Student: What chemical problem does this site pose for a binder?

Tutor: The target is the Zn-dependent peptidase ImmA from Micrococcales, and the binder is a nanobody. The site is a greasy helical surface with arginines set around it, so a binder has to cover the oil without leaving the charge unanswered. Both structures and binding effects here are computed estimates, not measurements, and would need experiments to confirm them.

Student: Here are the two chains, each numbered sequentially.
Target sequence: MHSKENPQPTRTLSLASTSLTLPRGRAYDPFEHADALGIPVYVRRLRTANGRYFREYGEILLSDRLRARDLRLTLSHELGHAELLHPDDRPKHEKQADQFAAQNLICPDELADLYGWCRDERRIVAELGVTTTLFRSFILSRAA
Starting nanobody: EVQLVESGGGLVQAGGSLRLSCVASGISADIIAIAWYRQPPGNERDWVATIFGDETEYADSVKGRFTVSRDNAKNTLYLQMNSLEPEDTATYYCWDVILQIWGQGTLVTVSS

Structure prediction before any mutation:
């Protein structure tokens, strides 16, 4: 009964029975994550999107207009599409990709420590280096 | 230091209503992220609802019947439960999503 007393998501989101464990939060690097999964990532001109997962080729494209933070956030989102094998970008799949990204980009323990001295959402989001959308995705998906 | 205390549980007949409270002590925050869970007798704990800021989410089994709300002046979260059914019988817990702290629970029994 107590194995699920704390409704925390699993920290390992590997496909088969692999125990691939990557650091969460500040130490998380989605480029290292993509490399570990064997997913090629290319930065090139994308005029209508920040990033895109191409399921047919198993690769991710990121816009060359993104600065470092947004590259990190966008790649984390596109890895969600890749890990969950999403065939399209419908709202359900976008929500799941945000949940995937948020679970990697945000460490529960780092957030709890930050919350101990910072109670302002905008300040918390800035300190975590994420967006409000990703932060709220983390909170809401963590409970569900 | 920081505690969540649930209250308001009790015995109610099917079709009735109850309002549960979750009082947070030891903190004062502009951000409150609380989830309600319930554990039916002999079963695993199930997610019921979450409130974060002005956003709420509900499990499909309680949508339209349960409502979460808050009173920031009292550091209190509420779970309003309407149209109660026997399968709603459970111990109800609140959980602070950020601090990862559980309350002790309050028992709700719904009789037919």
């Amino acid at each position: 009964m107590h194995s699920k007393e704390n409704p925390q998501p699993t920290r390992t989101l590997s496909l088969a029975s692999t125990s691939l464990t990557l650091p969460r939060g500040r130490a998380y690097d989605p480029f290292e994550h993509a490399d570990a999964l064997g997913i090629p990532v290319y930065v090139r001109r994308l005029r209508t999107a920040n990033g895109r997962y191409f399921r047919e080729y198993g690769e991710i494209l990121l816009s060359d207009r993104l600065r470092a933070r947004d590259l990190r956030l966008t790649l984390s989102h596109e890895l969600g599409h890749a890990e969950l094998l999403h065939p399209d970008d419908r709202p359900k799949h976008e929500k799941q990709a945000d949940q995937f990204a948020a679970q990697n980009l945000i460490c529960p323990d780092e957030l709890a420590d930050l919350y101990g001295w910072c109670r302002d959402e905008r300040r918390i989001v800035a300190e975590l280096g994420v967006t409000t959308t990703l932060f709220r995705s983390f909170i809401l998906s963590r409970a569900a | 230091e920081v505690q969540l205390v649930e209250s308001g549980g009790g015995l109610v007949q099917a079709g009735g209503s109850l309002r549960l409270s979750c009082v947070a002590s030891g903190i004062s925050a502009d951000i409150i992220a609380i989830a309600w869970y319930r554990q039916p007798p002999g079963n695993e704990r199930d997610w019921v609802a979450t409130i974060f800021g002005d956003e709420t989410e509900y499990a499909d089994s309680v949508k339209g019947r349960f409502t979460v709300s808050r009173d920031n002046a009292k550091n209190t979260l509420y779970l309003q439960m309407n149209s109660l059914e026997p399968e709603d019988t459970a111990t109800y817990y609140c959980w602070d999503v950020i601090l990862q702290i559980w309350g002790q629970g309050t028992l709700v029994t719904v009789s037919s």

Student: What touches what at the start?

Tutor: In CDR3, binder I98 sits on target L111, Y115 and I139, while V97 and Q100 reach R142. In CDR2, F52 covers F135, R136 and I139, T50 lies against L140 and A143, and E55 forms a salt bridge with R136. In CDR1, A29 and I31 meet Y115 and R119.

Student: The first step combines T50S in CDR2 with I98K in CDR3. How does it fare?

Tutor: It is predicted to bind much worse, so the start remains the running best. The binder settles in a different pose, where S50 only grazes I139 and K98 only grazes A112 and G116. A likely reason is that K98 brings a positive charge to a spot where I98 had greasy neighbors, though T50S may contribute.

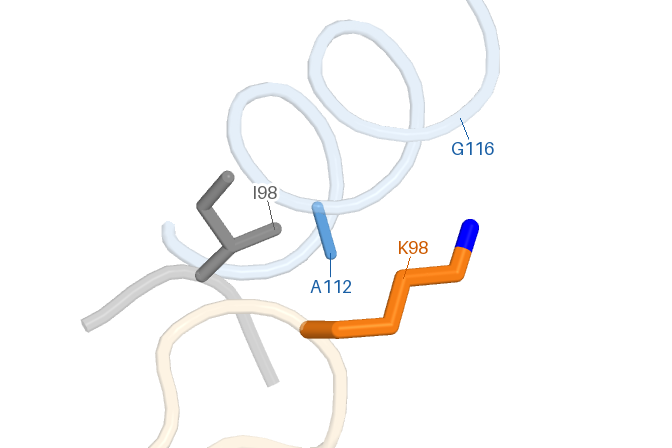
Close-up of I98K, with the old side chain in gray, the new one in orange and the target's A112 and G116 in blue. The close-ups each come from a single predicted structure, whose polar contacts are dashed; the text follows the consensus of the predictions, so the two can differ.

Student: Next come I27P in CDR1, where I27 lightly touches R119, and T50Q, where T50 rests on L140 and A143.

Tutor: The pair is predicted to bind much worse and is dropped. The model finds no dependable placement for it, so there are no new contacts to reason from, and the two mutations can't be told apart.

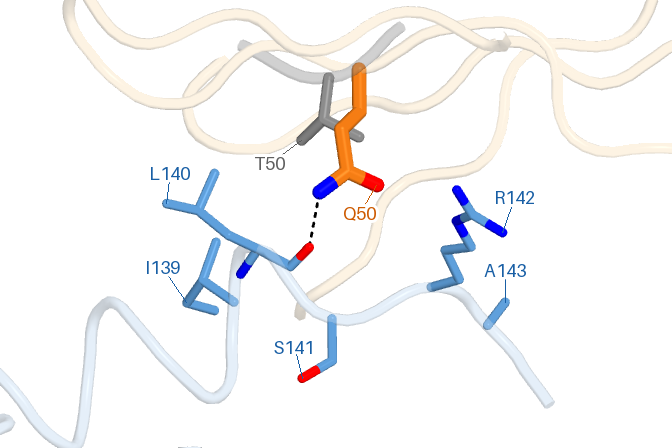
Close-up of T50Q near the target's L140 and A143.

Student: Now a single mutation, I98L. Leucine is just as greasy as isoleucine. Does that matter?

Tutor: It is predicted to bind worse, and I98 stays. L98 keeps L111, Y115 and I139 and even adds F135. Elsewhere, though, the hydrogen bonds from V97 and Q100 to R142 disappear, as does the one from Y37 to the backbone of A143. Those losses probably outweigh the extra greasy contact.

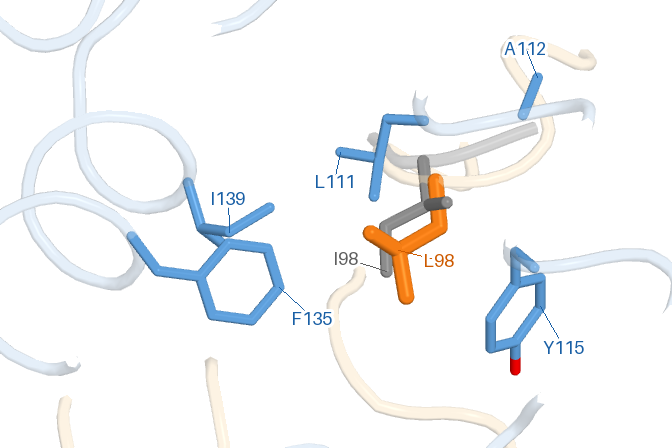
Close-up of I98L among the target's L111, Y115, F135 and I139.

Student: And I98M, with a longer, flexible side chain?

Tutor: This one is predicted to bind about as well as the running best, so it isn't carried forward. M98 keeps L111 and Y115 but exchanges I139 for F135. Methionine is also greasy, which may be why the swap costs so little.

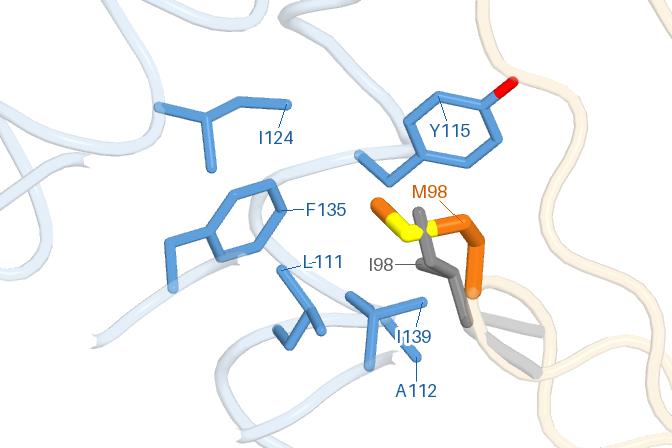
Close-up of I98M beside the target's L111, Y115 and F135.

Student: The next step changes four residues: A29I and I31D in CDR1, V97D and I98F in CDR3. What happens?

Tutor: The set is predicted to bind much worse and is discarded. No reliable pose emerges. Two new acids replace greasy residues, one of them at V97, which had rested on I139 and R142. That may hurt, but the step can't say which mutation is responsible.

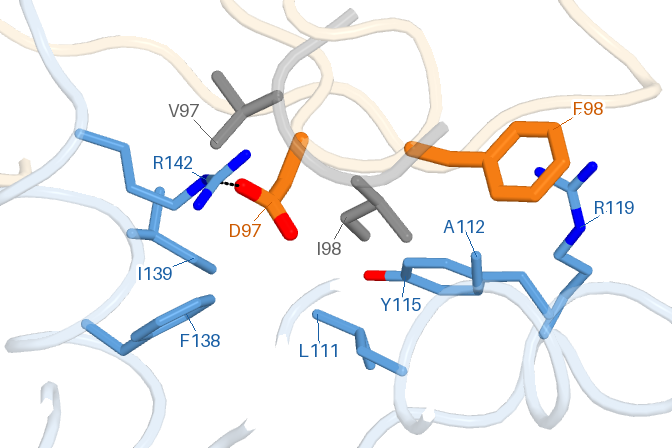
Close-up of I98F and V97D near the target's L111, Y115, I139 and R142.

Student: What about E55A alone? It removes the acid that pairs with R136.

Tutor: It is predicted to bind about equally well, and E55 stays in the running best. A55 loses the salt bridge but still rests on L140. The inference is that this salt bridge adds little by itself in the starting design.

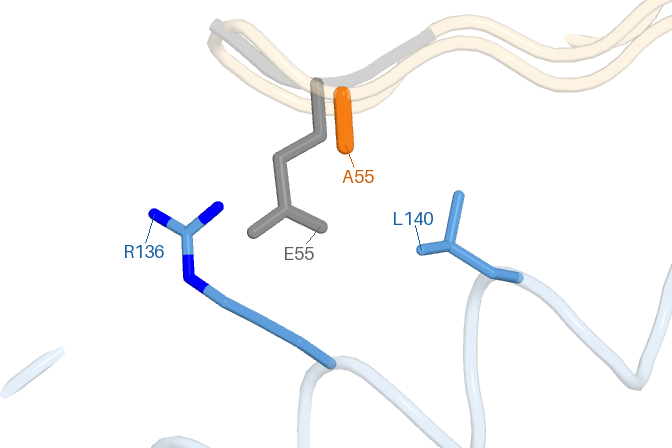
Close-up of E55A with the target's R136 and L140.

Student: Then W95Q and I98W, both in CDR3. W95 begins against R142 and A143.

Tutor: Together they are predicted to bind much worse, so neither is kept. The model again gives no trustworthy pose. One mutation removes a large aromatic and the other adds one, and their effects can't be separated.

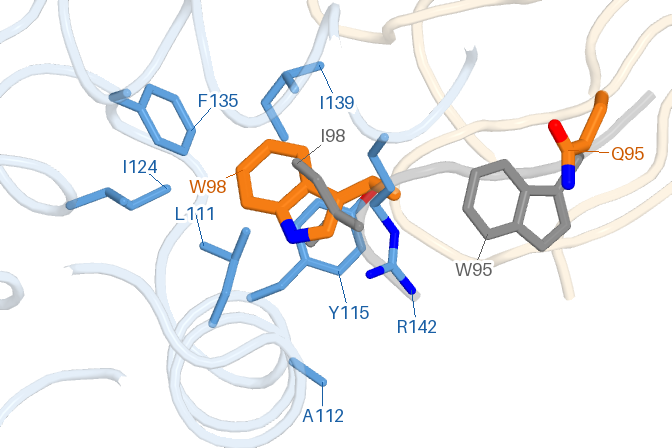
Close-up of I98W and W95Q near the target's L111, Y115, I139 and R142.

Student: The next pair is F52L in CDR2 and Q100E in CDR3. Q100 hydrogen-bonds to D109 and R142.

Tutor: This pair is predicted to bind better, and both mutations join the running best. L52 gives up F135 but holds R136 and I139 and gains L140. E100 forms a salt bridge with R142, a natural match of opposite charges. Either change, or both, could account for the gain.

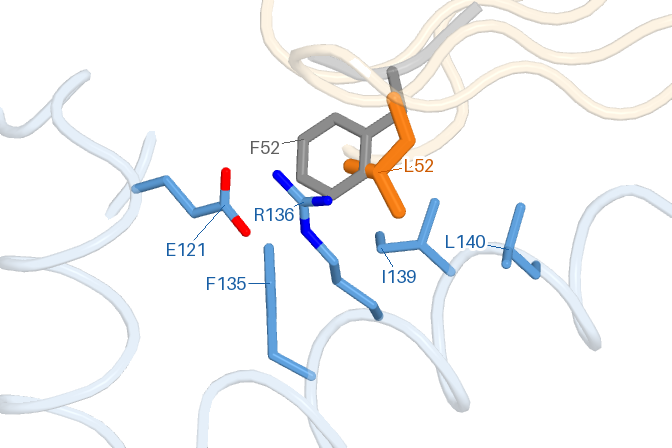
Close-up of F52L with the target's F135, R136, I139 and L140.

Student: From there, D30V, I31F and A33P alter CDR1, and D96T alters CDR3. All four positions only graze the target beforehand. Do they help?

Tutor: They are predicted to bind worse, and the running best is unchanged. F31 now rests on R119 and P33 on I139, but the pose shifts: I32 loses R119 and L99 loses Y115. The new contacts apparently don't repay the lost ones.

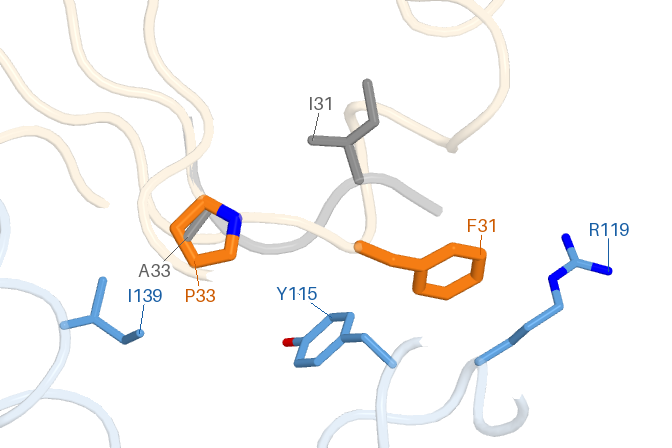
Close-up of I31F and A33P near the target's Y115, R119 and I139.

Student: Now I32Y, L52F, V97D and E100Q. Two of these undo the recent changes at 52 and 100.

Tutor: The combination is predicted to bind much worse and is rejected. There is no dependable pose to inspect. E100Q removes the charge that paired with R142, and V97D puts an acid where a greasy residue touched I139; either could contribute, but neither is isolated.

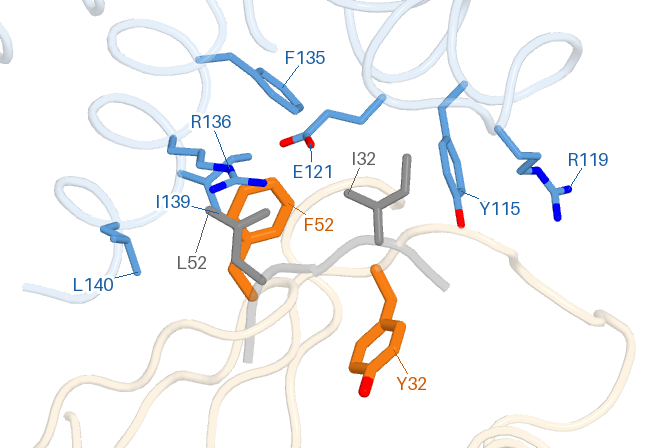
Close-up of L52F and I32Y near the target's Y115, R136, I139 and L140.

Student: What of S28T in CDR1, T50S and D54N in CDR2, and D96G in CDR3?

Tutor: This set is predicted to bind much worse, so the running best stands. Once more the pose can't be trusted. Before the change, T50 rests on L140 and A143, while the other three residues make only light contact. The contacts don't reveal which mutation does the damage.

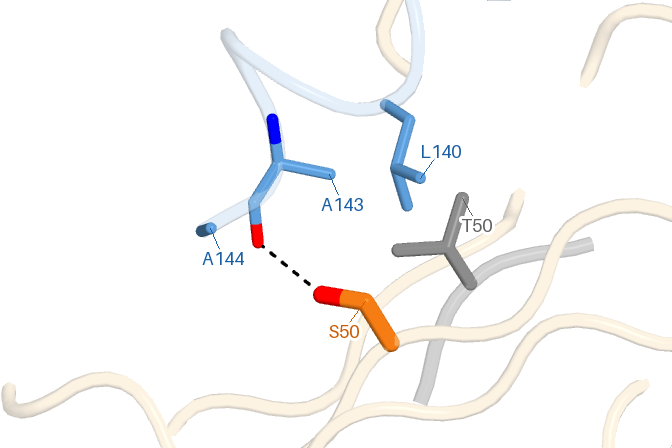
Close-up of T50S by the target's L140 and A143.

Student: E57N stands alone. By now E57, in CDR2, lies against L140. What does losing its charge do?

Tutor: It is predicted to bind better, and E57N is carried forward. N57 still touches L140. Nearby, W47 and T50 gain hydrogen bonds to the backbone of A143, although Y37 loses its own. An uncharged side chain may simply suit greasy L140 better than an acid does.

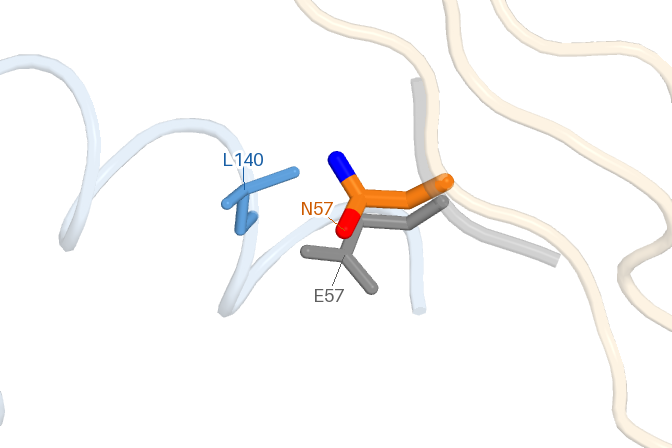
Close-up of E57N against the target's L140.

Student: Next, I31W in CDR1 and L52W in CDR2 bring in two large aromatics.

Tutor: They are predicted to bind much worse, and neither is kept. W31 still only grazes Y115. W52 hydrogen-bonds to E121 and touches R136, but abandons I139 and L140. Tryptophan is probably too bulky to keep L52's greasy contacts, though I31W is mixed into the result.

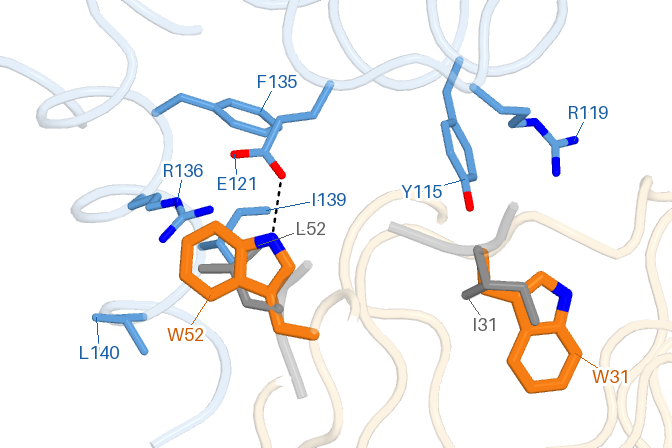
Close-up of L52W and I31W near the target's Y115, E121, R136 and I139.

Student: Then G26A and I32F in CDR1, L52Q in CDR2 and V97I in CDR3.

Tutor: The group is predicted to bind worse and goes no further. F32 loses Y115 and R119, including a backbone hydrogen bond to Y115, and Q52 loses L140. I97 matches V97's contacts. Polar glutamine is a plausible weak point on this greasy patch, but so is F32.

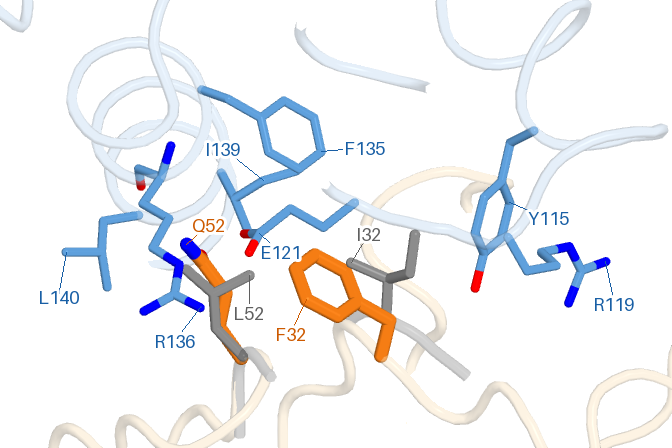
Close-up of I32F and L52Q near the target's Y115, R119, I139 and L140.

Student: Now I27L, S28N and I31P in CDR1, with L52V in CDR2.

Tutor: This set is predicted to bind better, and all four mutations enter the running best. L27 now rests on R119 instead of grazing it. N28 and P31 touch the target as lightly as their predecessors. V52 keeps R136 and I139 but drops L140, while E55 packs more closely on R136. The credit can't be divided.

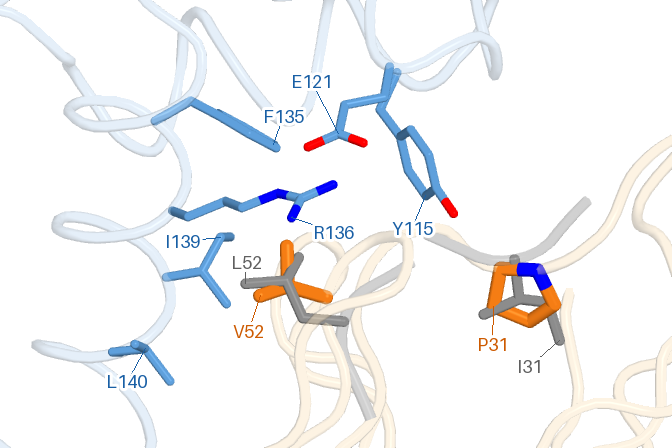
Close-up of L52V and I31P near the target's Y115, R136, I139 and L140.

Student: Does L27I, together with L99I in CDR3, change anything?

Tutor: The pair is predicted to bind about the same, so L27 and L99 remain. I27 only grazes R119, but I99 still covers Y115, and N28 and D96 gain hydrogen bonds to R119 and Y115. Those gains may offset the weaker contact at 27.

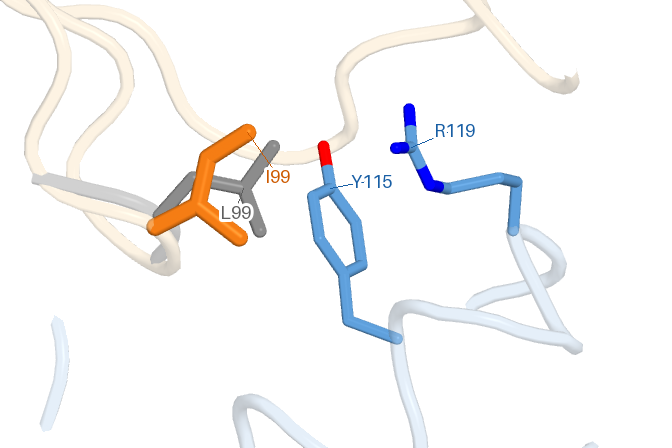
Close-up of L99I with the target's Y115 and R119.

Student: And L27E, D30F, E55D and I98L?

Tutor: They are predicted to bind much worse, and the running best holds. L98 retains its greasy contacts and D55 its salt bridge with R136. But E27 loses R119, and V97 and E100 lose their packing on R142. The weakened grip on R142 is a likely factor, though its cause isn't isolated.

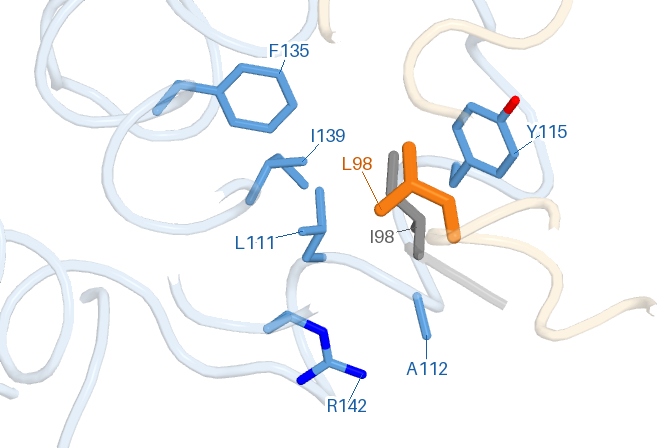
Close-up of I98L among the target's L111, Y115 and I139.

Student: So which design finishes on top?

Tutor: The one carrying I27L, S28N, I31P, F52V, E57N and Q100E. It is predicted to bind much better than the start.
Final nanobody: EVQLVESGGGLVQAGGSLRLSCVASGLNADPIAIAWYRQPPGNERDWVATIVGDETNYADSVKGRFTVSRDNAKNTLYLQMNSLEPEDTATYYCWDVILEIWGQGTLVTVSS

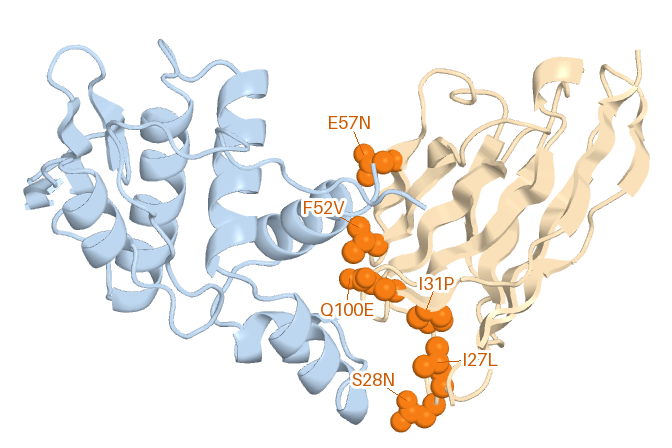
The whole final complex, with the target in pale blue, the binder in pale orange and the side chains that differ from the start as orange spheres.

Student: What does this target want from a binder, then?

Tutor: The predictions favor a greasy CDR3 center. I98 covers L111, Y115 and I139; methionine is predicted to do about as well there and leucine worse, while lysine, phenylalanine and tryptophan appear only in much weaker combinations. V97 should stay greasy beside I139 and R142, since both sets containing aspartate there fare badly.

At 52, a modest greasy side chain looks best: leucine and valine appear in improved designs, while tryptophan and glutamine appear in weaker ones. T50 is best left alone, because every set that changes it is predicted to bind much worse, though never in isolation.

Student: And the charges?

Tutor: An acid at 100 suits R142, with the caution that Q100E arrived alongside F52L. Not every acid earns its place: E55 faces R136, yet removing it early on made little predicted difference, and E57N, tested alone, is an improvement beside L140. In CDR1, I32 is worth keeping over Y115 and R119, and leucine at 27 seems a reasonable partner for R119. Above all, avoid putting charge into the greasy center or trading its contacts for bulk.